The binder covers a helical surface of the PA2169 family four-helix-bundle protein from Pontixanthobacter gangjinensis. This surface is mostly polar, with glutamines, lysines, glutamates and an arginine surrounding a few alanines and leucines.

Target sequence: MTLKSLADTTFDSVKGYRQASEKAISPKLKQTLAQCADKREATLASLNSELGRIGCDQADGTVAGSAHQMWAEITGLFENGDENAVERVEEGEDYIAEKFETVLKNCDFDAQSKQIVQSAFAEIQAGERLSNQLEEQYD

Starting design, a 91-residue minibinder: SPEAAQQLVEEAKSYLDSLKDALDDEDGIDFLIAASDAVSGIAQALIQYAAENGNDDLMDSYNDYLDDLDDDDDDIESAIEFLEDLIDVLQ

Predicted starting complex, target first:
């Protein structure tokens, strides 16, 4: 189920942002990652609402997928400062953005689902750009 | 519709104010967060507007802005210019 797969990947990033916010050393980075988590959680909620409308299960994360692996290790990366963890955030965001783009190019959605996925993709693209900028600042 | 265009203008003006305020706080993460919020918020509003009104030209303009943004290090200035142009087109 393509929509569920996007939502599960999004679920992993919400969890990752929350964990990263808890571990970030810079107070400003802590706040920023919490705000990213809040925005991504709203995106996840819109995807879950659409899953509910079409009679599908809510997102519960990827089991052994690449998104799970990329985010699961992020808390350990803070042991040597913020820089490595911010790089991992950028890598996770790039993966998610590419996944949404590929799905939008290759899969058909009904009009309402397409609008929800496009709207989610807009938030994810902005998050990916922000993560690049954070990586540059913390490099 | 005139109501949808006016709503988009009001959202664009709100994001423009936020960007200008963030520019006064120059340097740092508050500035980057304001830009990210503006870009994503306007994109979401444009998606809804295009869906309701079938205006592909606005989506093309937004996609061109995104391409320019990826090539440009002055993300906030580019966002301000795009929002000002959007407001002018819709009024």
């Amino acid at each position: 189920m393509t929509l569920k797969s996007l939502a599960d990947t999004t679920f992993d990033s919400v969890k990752g942002y929350r964990q990263a916010s808890e571990k970030a050393i810079s107070p400003k980075l802590k706040q920023t990652l919490a705000q990213c988590a809040d925005k991504r959680e709203a995106t996840l909620a819109s995807l879950n609402s659409e899953l509910g409308r079409i009679g599908c299960d809510q997102a519960d994360g990827t089991v052994a997928g690449s998104a799970h692996q990329m985010w699961a290790e992020i808390t350990g990366l803070f042991e040597n400062g913020d820089e490595n963890a911010v790089e991992r955030v950028e890598e996770g965001e790039d993966y998610i953005a590419e996944k949404f783009e590929t799905v939008l190019k290759n899969c058909d959605f009904d009009a309402q689902s397409k609008q929800i996925v496009q709207s989610a993709f807009a938030e994810i693209q902005a998050g990916e750009r922000l993560s690049n900028q954070l990586e540059e600042q913390y490099d | 519709s005139p109501e949808a265009a006016q709503q988009l203008v009001e959202e664009a003006k709100s994001y423009l104010d936020s960007l200008k305020d963030a520019l006064d706080d120059e340097d740092g993460i508050d500035f980057l967060i304001a830009a990210s919020d503006a870009v994503s918020g306007i994109a979401q509003a444009l998606i809804q507007y295009a869906a309701e009104n079938g205006n592909d030209d606005l989506m093309d303009s937004y996609n061109d802005y995104l391409d320019d943004l990826d090539d440009d290090d002055d993300d906030i200035e580019s966002a301000i210019e795009f929002l000002e142009d959007l407001i002018d087109v819709l009024q």

At the start, binder helix 2 supplies most of the contacts, while the loop after helix 3 reaches target Arg129 and helix 4 reaches target Gln133. All structures here, and all judgments of whether a mutation strengthens, weakens or maintains binding, are computed rather than measured. Mutations are always in the binder, and target residues are labelled as such.

## Step 1: Gln44→Thr + Ile47→His

In helix 2, Gln44 rests against target Ser119 and hydrogen-bonds to its backbone, while Ile47 lies on target Gln118. Predicted binding is greatly reduced, and the starting sequence remains the working design. The variant cannot be placed reliably on the target. Threonine may be too short for the backbone bond, or histidine may fit poorly, but the two effects cannot be separated.

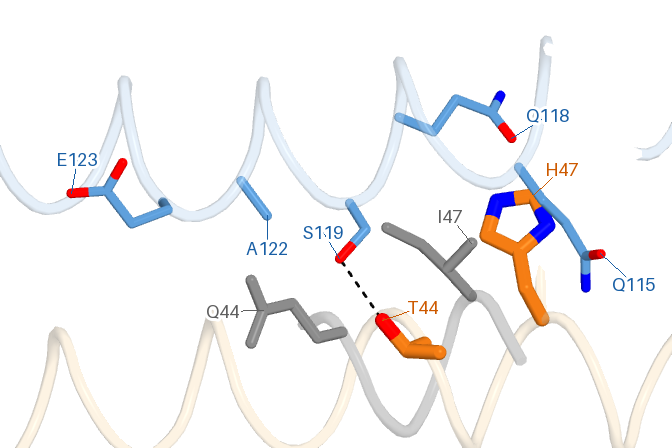
Gln44→Thr + Ile47→His near target Gln115, Gln118 and Ser119, with old side chains gray, new ones orange and target residues blue. Here and below, any dashes link polar atoms that lie close in one sampled model; some don't hold up in repeat predictions, and the text doesn't count them.

## Step 2: Leu32→Met + Ser40→Thr

Also in helix 2, Leu32 lies against target Gln133, and Ser40 only grazes target Ala122, Glu123 and Ala126. Predicted affinity rises, and both mutations enter the working design. Met32 keeps the leucine's partner, Thr40 settles against target Glu123, and binder Ile29 gains target Gln137. Threonine's extra methyl group may fill a small gap, although the flexible methionine could also contribute.

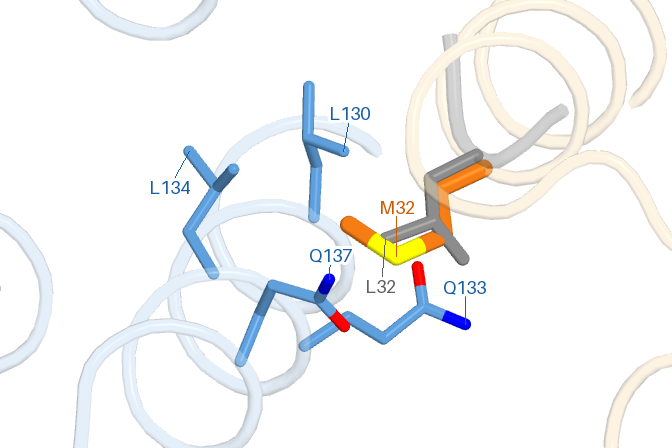
Leu32→Met with target Leu130, Gln133, Leu134 and Gln137.

## Step 3: Met59→Leu + Leu66→Met

In helix 3, Met59 brushes target Gln118 and Leu66 sits against target Gln125. The pair is predicted to be advantageous and is carried forward. Leu59 makes the same light contact, while Met66 only skims target Arg129. These contacts do not explain the gain.

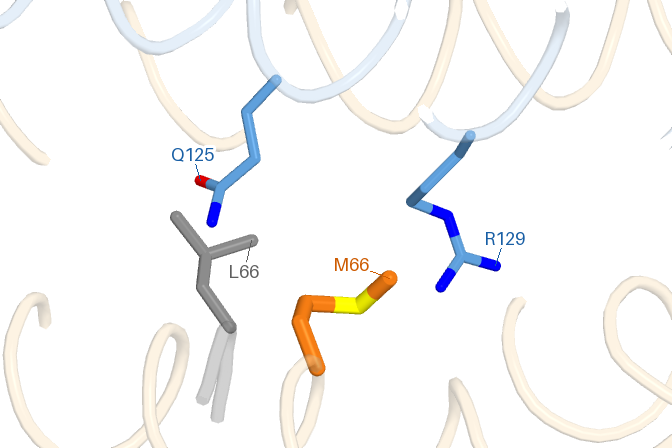
Leu66→Met beside target Gln125 and Arg129.

## Step 4: Ile29→Thr + Asp70→Asn

Ile29, early in helix 2, contacts target Lys28, Gln137 and Tyr138, and loop residue Asp70 forms a salt bridge with target Arg129. Predicted binding is essentially unchanged, and the pair is not adopted. Thr29 stays against target Lys28 and hydrogen-bonds to target Gln137, while Asn70 hardly reaches the arginine. The new hydrogen bond may offset the lost packing and charge pairing.

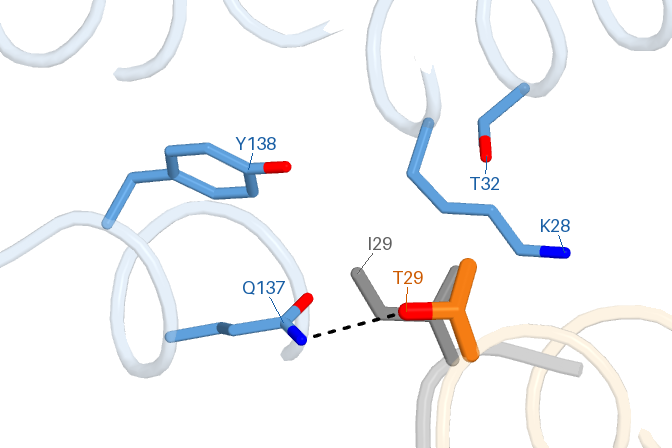
Ile29→Thr among target Lys28, Thr32, Gln137 and Tyr138.

## Step 5: Ile33→Val + Ala43→Glu

Along helix 2, Ile33 leans on target Thr32 and Ala43 lightly touches target Ala122. The mutations are predicted to be tolerated, with no clear gain, so the working design stays as it is. Val33 meets target Leu130 instead, and Glu43 grazes target Ala122 and Arg129 without forming a salt bridge. One nonpolar contact seems to substitute for another.

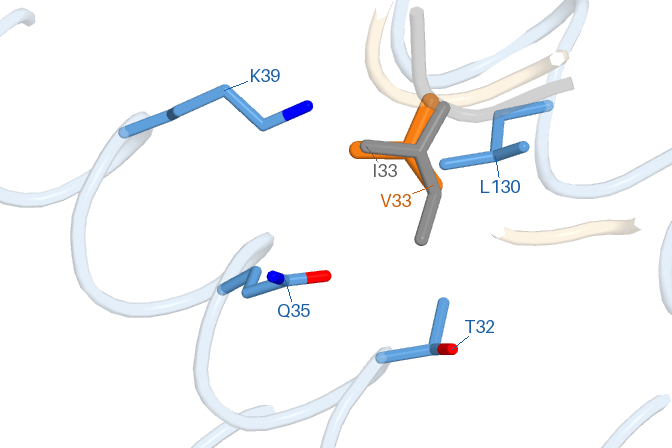
Ile33→Val with target Thr32, Gln35, Lys39 and Leu130.

## Step 6: Ser36→Pro + Gln48→Asp

Ser36 sits against target Leu130, and Gln48, farther along helix 2, just reaches target Gln115. Predicted affinity falls sharply, and the pair is dropped. No dependable bound arrangement emerges. Proline lacks the backbone amide hydrogen that a helix uses, so it probably distorts the main binding helix, though the aspartate may share responsibility.

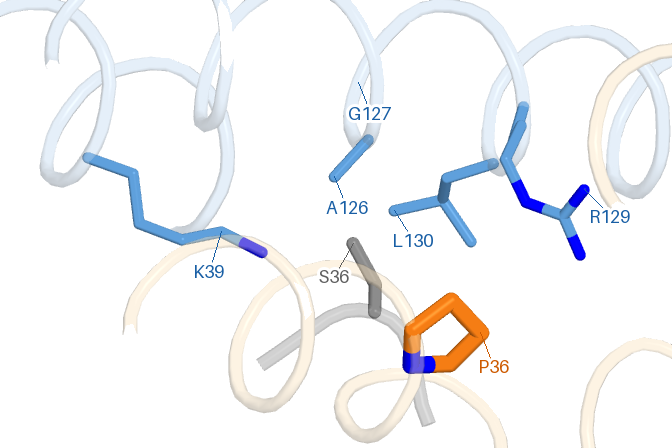
Ser36→Pro, with the variant laid onto the earlier design's pose, near target Lys39, Ala126 and Leu130.

## Step 7: Ile29→Ala + Ile47→Thr

These isoleucines lie toward opposite ends of helix 2, Ile29 against target Lys28, Gln137 and Tyr138, and Ile47 against target Gln115 and Gln118. Predicted binding is weaker, and neither mutation is kept. Ala29 retains only target Lys28, Thr47 makes only glancing contacts, and binder Asp30 loses its salt bridge to that lysine. The middle of the helix gains contacts with target Gln35, Lys39 and Ala126, apparently too little to replace the nonpolar packing at its ends.

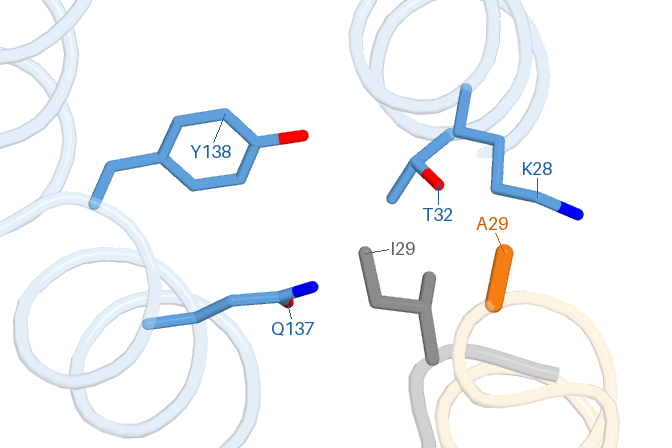
Ile29→Ala with target Lys28, Thr32, Gln137 and Tyr138.

## Step 8: Ile47→Val + Asn53→Thr

Ile47 rests on target Gln115 and Gln118, while Asn53, later in helix 2, has no lasting target contact. Predicted binding is greatly improved, and both mutations join the working design. Val47 keeps both glutamines, and Thr53 still has no regular partner. Elsewhere, binder Ile29 gains target Thr32 and Leu134, and binder Met66 gains target Gln125. A smaller side chain that remains nonpolar may let the binder seat better, but an indirect effect of Thr53 is also possible.

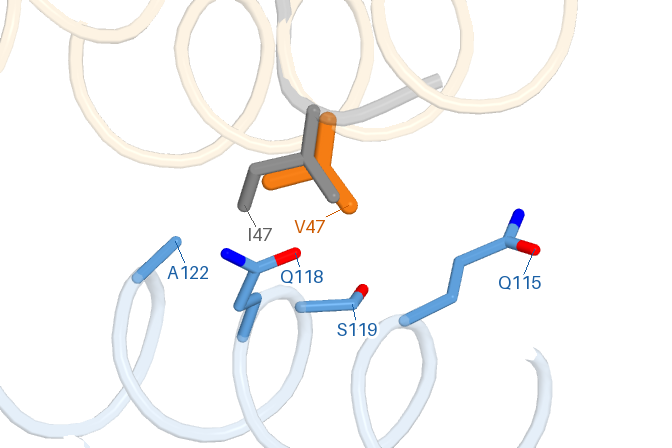
Ile47→Val beside target Gln115, Gln118, Ser119 and Ala122.

## Step 9: Glu26→Gly + Asn63→Arg

Neither Glu26, in the loop before helix 2, nor Asn63, in helix 3, touches the target consistently. Predicted affinity is lower, and the variant is set aside. Gly26 remains out of contact and Arg63 brushes target Gln118. Binder Met66 loses target Gln125, and binder Leu69 and Asp70 lose their contacts with target Arg129. A looser loop or the bulky arginine may shift this flank of the interface.

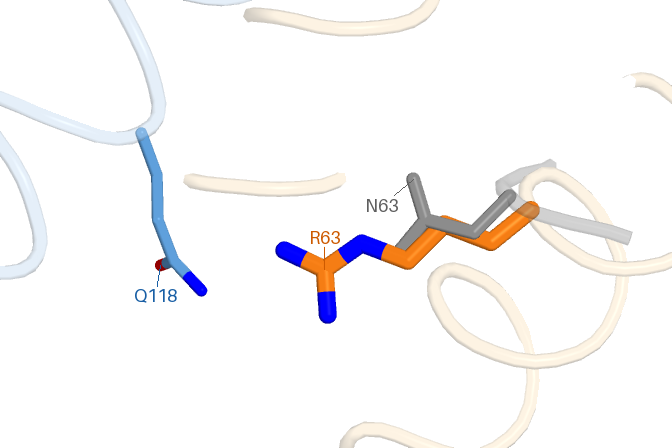
Asn63→Arg near target Gln118.

## Step 10: Ile33→His + Asp71→Asn

Ile33 contacts target Thr32, and loop residue Asp71 hydrogen-bonds to target Asn132. The combination is predicted to be severely damaging and is discarded. His33 lies against target Gln35 and hydrogen-bonds to it, but Asn71 loses the aspartate's bond. Binder Ile29 and Met66 also part from target Leu134 and Gln125, respectively. The ring may displace helix 2, and the neutral amide may be a poorer acceptor than the carboxylate.

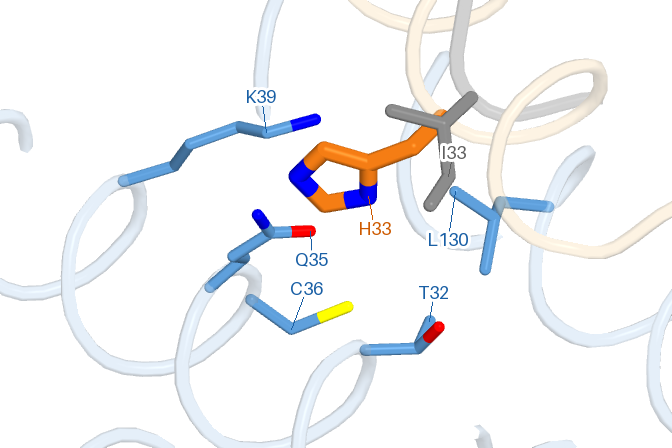
Ile33→His with target Thr32, Gln35, Lys39 and Leu130.

## Step 11: Tyr62→Trp + Asp73→Asn

Tyr62 in helix 3 grazes target Gln125, and Asp73 in the following loop grazes target Arg129. Predicted binding is much weaker, so the working design stands. Neither new residue holds a target contact. Binder Met66 moves from target Gln125 to Arg129, the backbone of binder Asp70 loses its hydrogen bond to that arginine, and binder Asp75 loses its bond to target Gln133. The larger ring or the missing charge may rearrange the loop region.

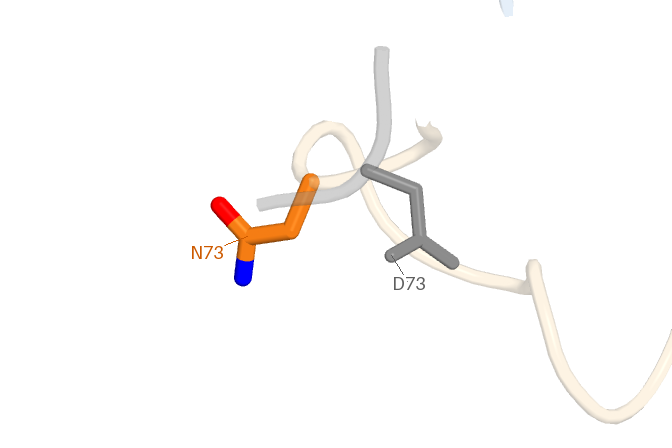
Asp73→Asn, with no target residue close enough to draw.

## Step 12: Asp71→Glu + Asp73→Ala

In the same loop, Asp71 bonds to target Asn132 and Asp73 sits at the edge of target Arg129. Predicted affinity falls steeply, and both aspartates stay. Glu71 and Ala73 have no stable partners, and the backbone bond from binder Asp70 to the arginine disappears again. Since glutamate preserves charge, side-chain length may matter at position 71. Alternatively, Asp73, replaced both here and in step 11, may support the loop's shape.

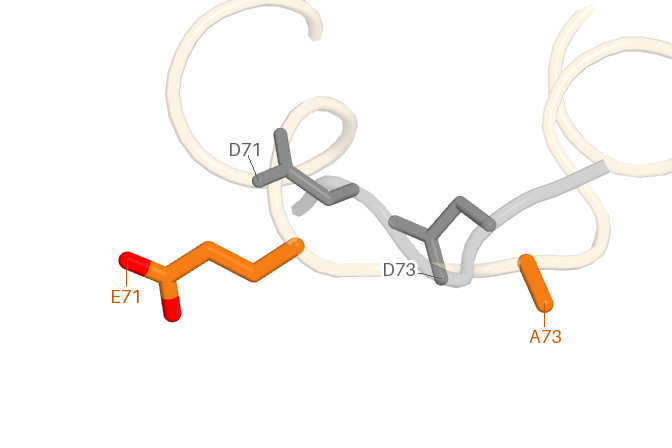
Asp71→Glu + Asp73→Ala, with the old binder laid onto the new pose and no target residue near enough to draw.

## Step 13: Lys20→Glu + Asp74→Val

Lys20 in helix 1 and Asp74 in the loop before helix 4 both lack persistent target contacts. Predicted binding is strongly reduced, and the pair is left behind. The replacements do not engage the target either. Binder Asp70 gains a salt bridge with target Arg129, while binder Ile29 and Met66 lose packing contacts. Direct contacts offer no explanation, so the effect may run through the binder's shape or charge.

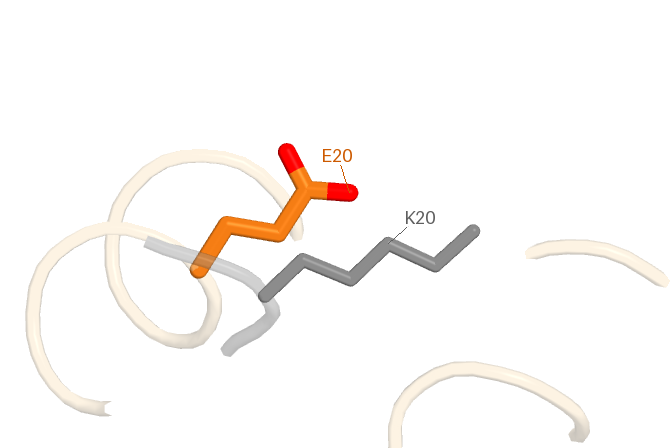
Lys20→Glu, with no target residue within drawing range.

## Step 14: Gln7→Ala + Val39→Glu

Gln7 in helix 1 has no regular target partner, and Val39 in helix 2 lightly touches target Ala126. Predicted affinity is far lower, and the mutations are not retained. Glu39 presses against target Ala126 and Arg129 and forms a salt bridge with the latter, while binder Ser36 bonds to the alanine's backbone. However, binder Ile29 loses target Thr32 and binder Met66 loses target Gln125. Fitting a carboxylate here may cost more in hydration and packing than the bridge returns.

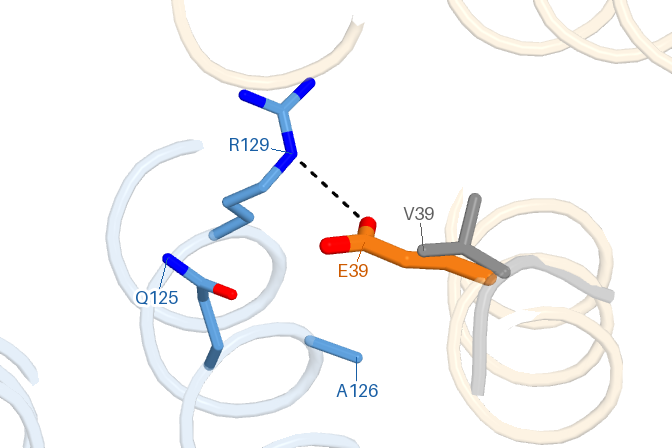
Val39→Glu beside target Gln125, Ala126 and Arg129.

## Step 15: Asp37→Asn + Val39→Glu

Asp37 in helix 2 forms a salt bridge with target Lys39, and Val39 skims target Ala126. This pair is predicted to be highly damaging and is not adopted. Asn37 holds the lysine by a hydrogen bond only, and Glu39 again pairs with target Arg129. Binder Met32 and Ser36 gain contacts, but binder Ile29 and Met66 again lose some. Two similar results cast suspicion on Glu39, although it is never tested alone.

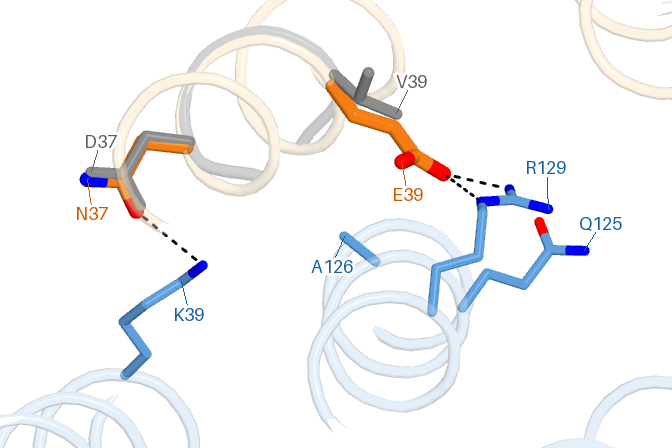
Asp37→Asn + Val39→Glu with target Lys39, Gln125, Ala126 and Arg129.

## Step 16: Asp30→Gly + Leu59→Phe

Asp30 in helix 2 makes a salt bridge with target Lys28, and Leu59 just reaches target Gln118. Predicted binding is far weaker, leaving the working design in place. Gly30 has no target partner, though binder Asp27 takes over the bridge. Phe59 lies more fully against the glutamine, while binder Ile29, Met66 and Leu69 lose contacts. Glycine may loosen the helix, or the ring may push the binder out of position.

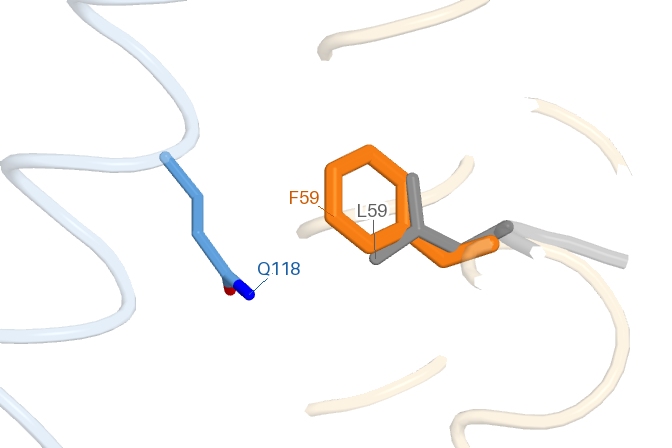
Leu59→Phe beside target Gln118.

## Step 17: Leu69→Phe + Asp70→Met

Both loop residues engage target Arg129, Leu69 through packing and Asp70 through a hydrogen bond from its own backbone. Predicted affinity falls a long way, and neither mutation is kept. Phe69 loses steady contact, Met70 only brushes the arginine, and binder Asp75 loses its bond to target Gln133. Two larger hydrophobic side chains probably alter how the loop sits.

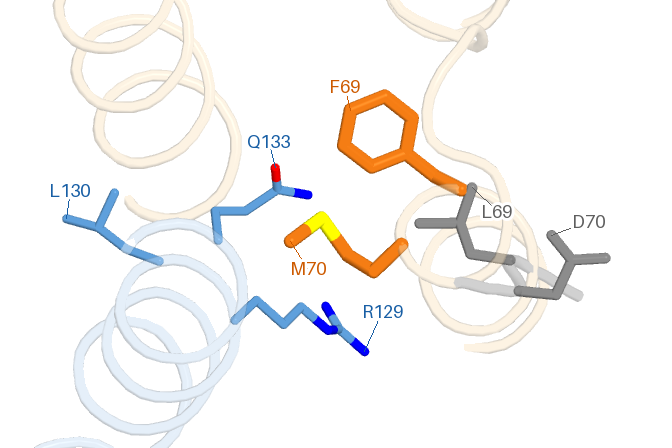
Leu69→Phe + Asp70→Met, with the old binder laid onto the new pose, near target Arg129, Leu130 and Gln133.

## The final design

The best design is the one from step 8, with much stronger predicted binding than the start. It carries Leu32→Met + Ser40→Thr + Ile47→Val + Asn53→Thr + Met59→Leu + Leu66→Met.

Final sequence: SPEAAQQLVEEAKSYLDSLKDALDDEDGIDFMIAASDAVTGIAQALVQYAAETGNDDLLDSYNDYMDDLDDDDDDIESAIEFLEDLIDVLQ

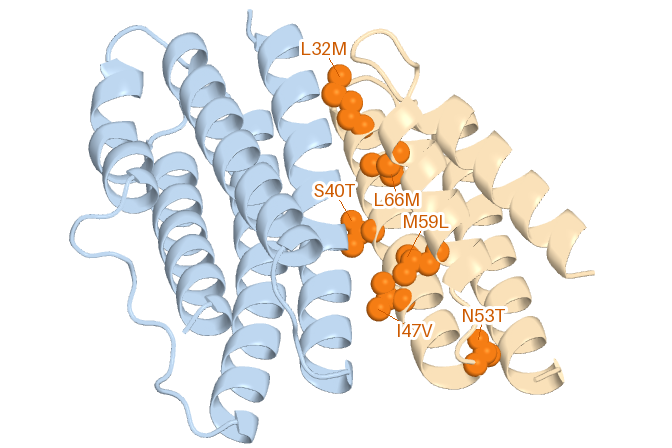
The whole final complex, with the target pale blue, the binder pale orange and side chains that differ from the start as orange spheres.

## What this target wants

Because every step pairs two mutations, preferences at single positions are inferences. The predictions favor an intact helix 2 with modestly sized side chains lying along the target. Binder Ile29 meets target Lys28, Thr32, Leu134, Gln137 and Tyr138. Binder Met32, Ile33 and Thr40 cover target Gln133, Thr32 and Glu123, respectively, and the small, nonpolar Val47 fits against target Gln115 and Gln118. Threonine at binder position 29 and valine at 33 appear tolerable in the pairs tried.

The favored polar contacts pair binder Asp30 and Asp37 with target Lys28 and Lys39, and binder Gln44 and Gln48 with the target's Ser119 backbone and Gln115. On the flank, binder Met66 rests on target Gln125, a contact missing from many variants with lower predicted affinity. Binder Leu69, Asp70, Asp71 and Asp75 hold target Arg129, Asn132 and Gln133, and the predictions favor keeping this stretch rich in aspartate.

The predictions disfavor variants with proline or glycine in helix 2, glutamate at binder position 39, histidine or threonine at 47, or new or larger rings at 33, 59, 62 or 69. Overall, they favor keeping both ends of helix 2 and the flanking loop seated over adding a salt bridge at the expense of that fit.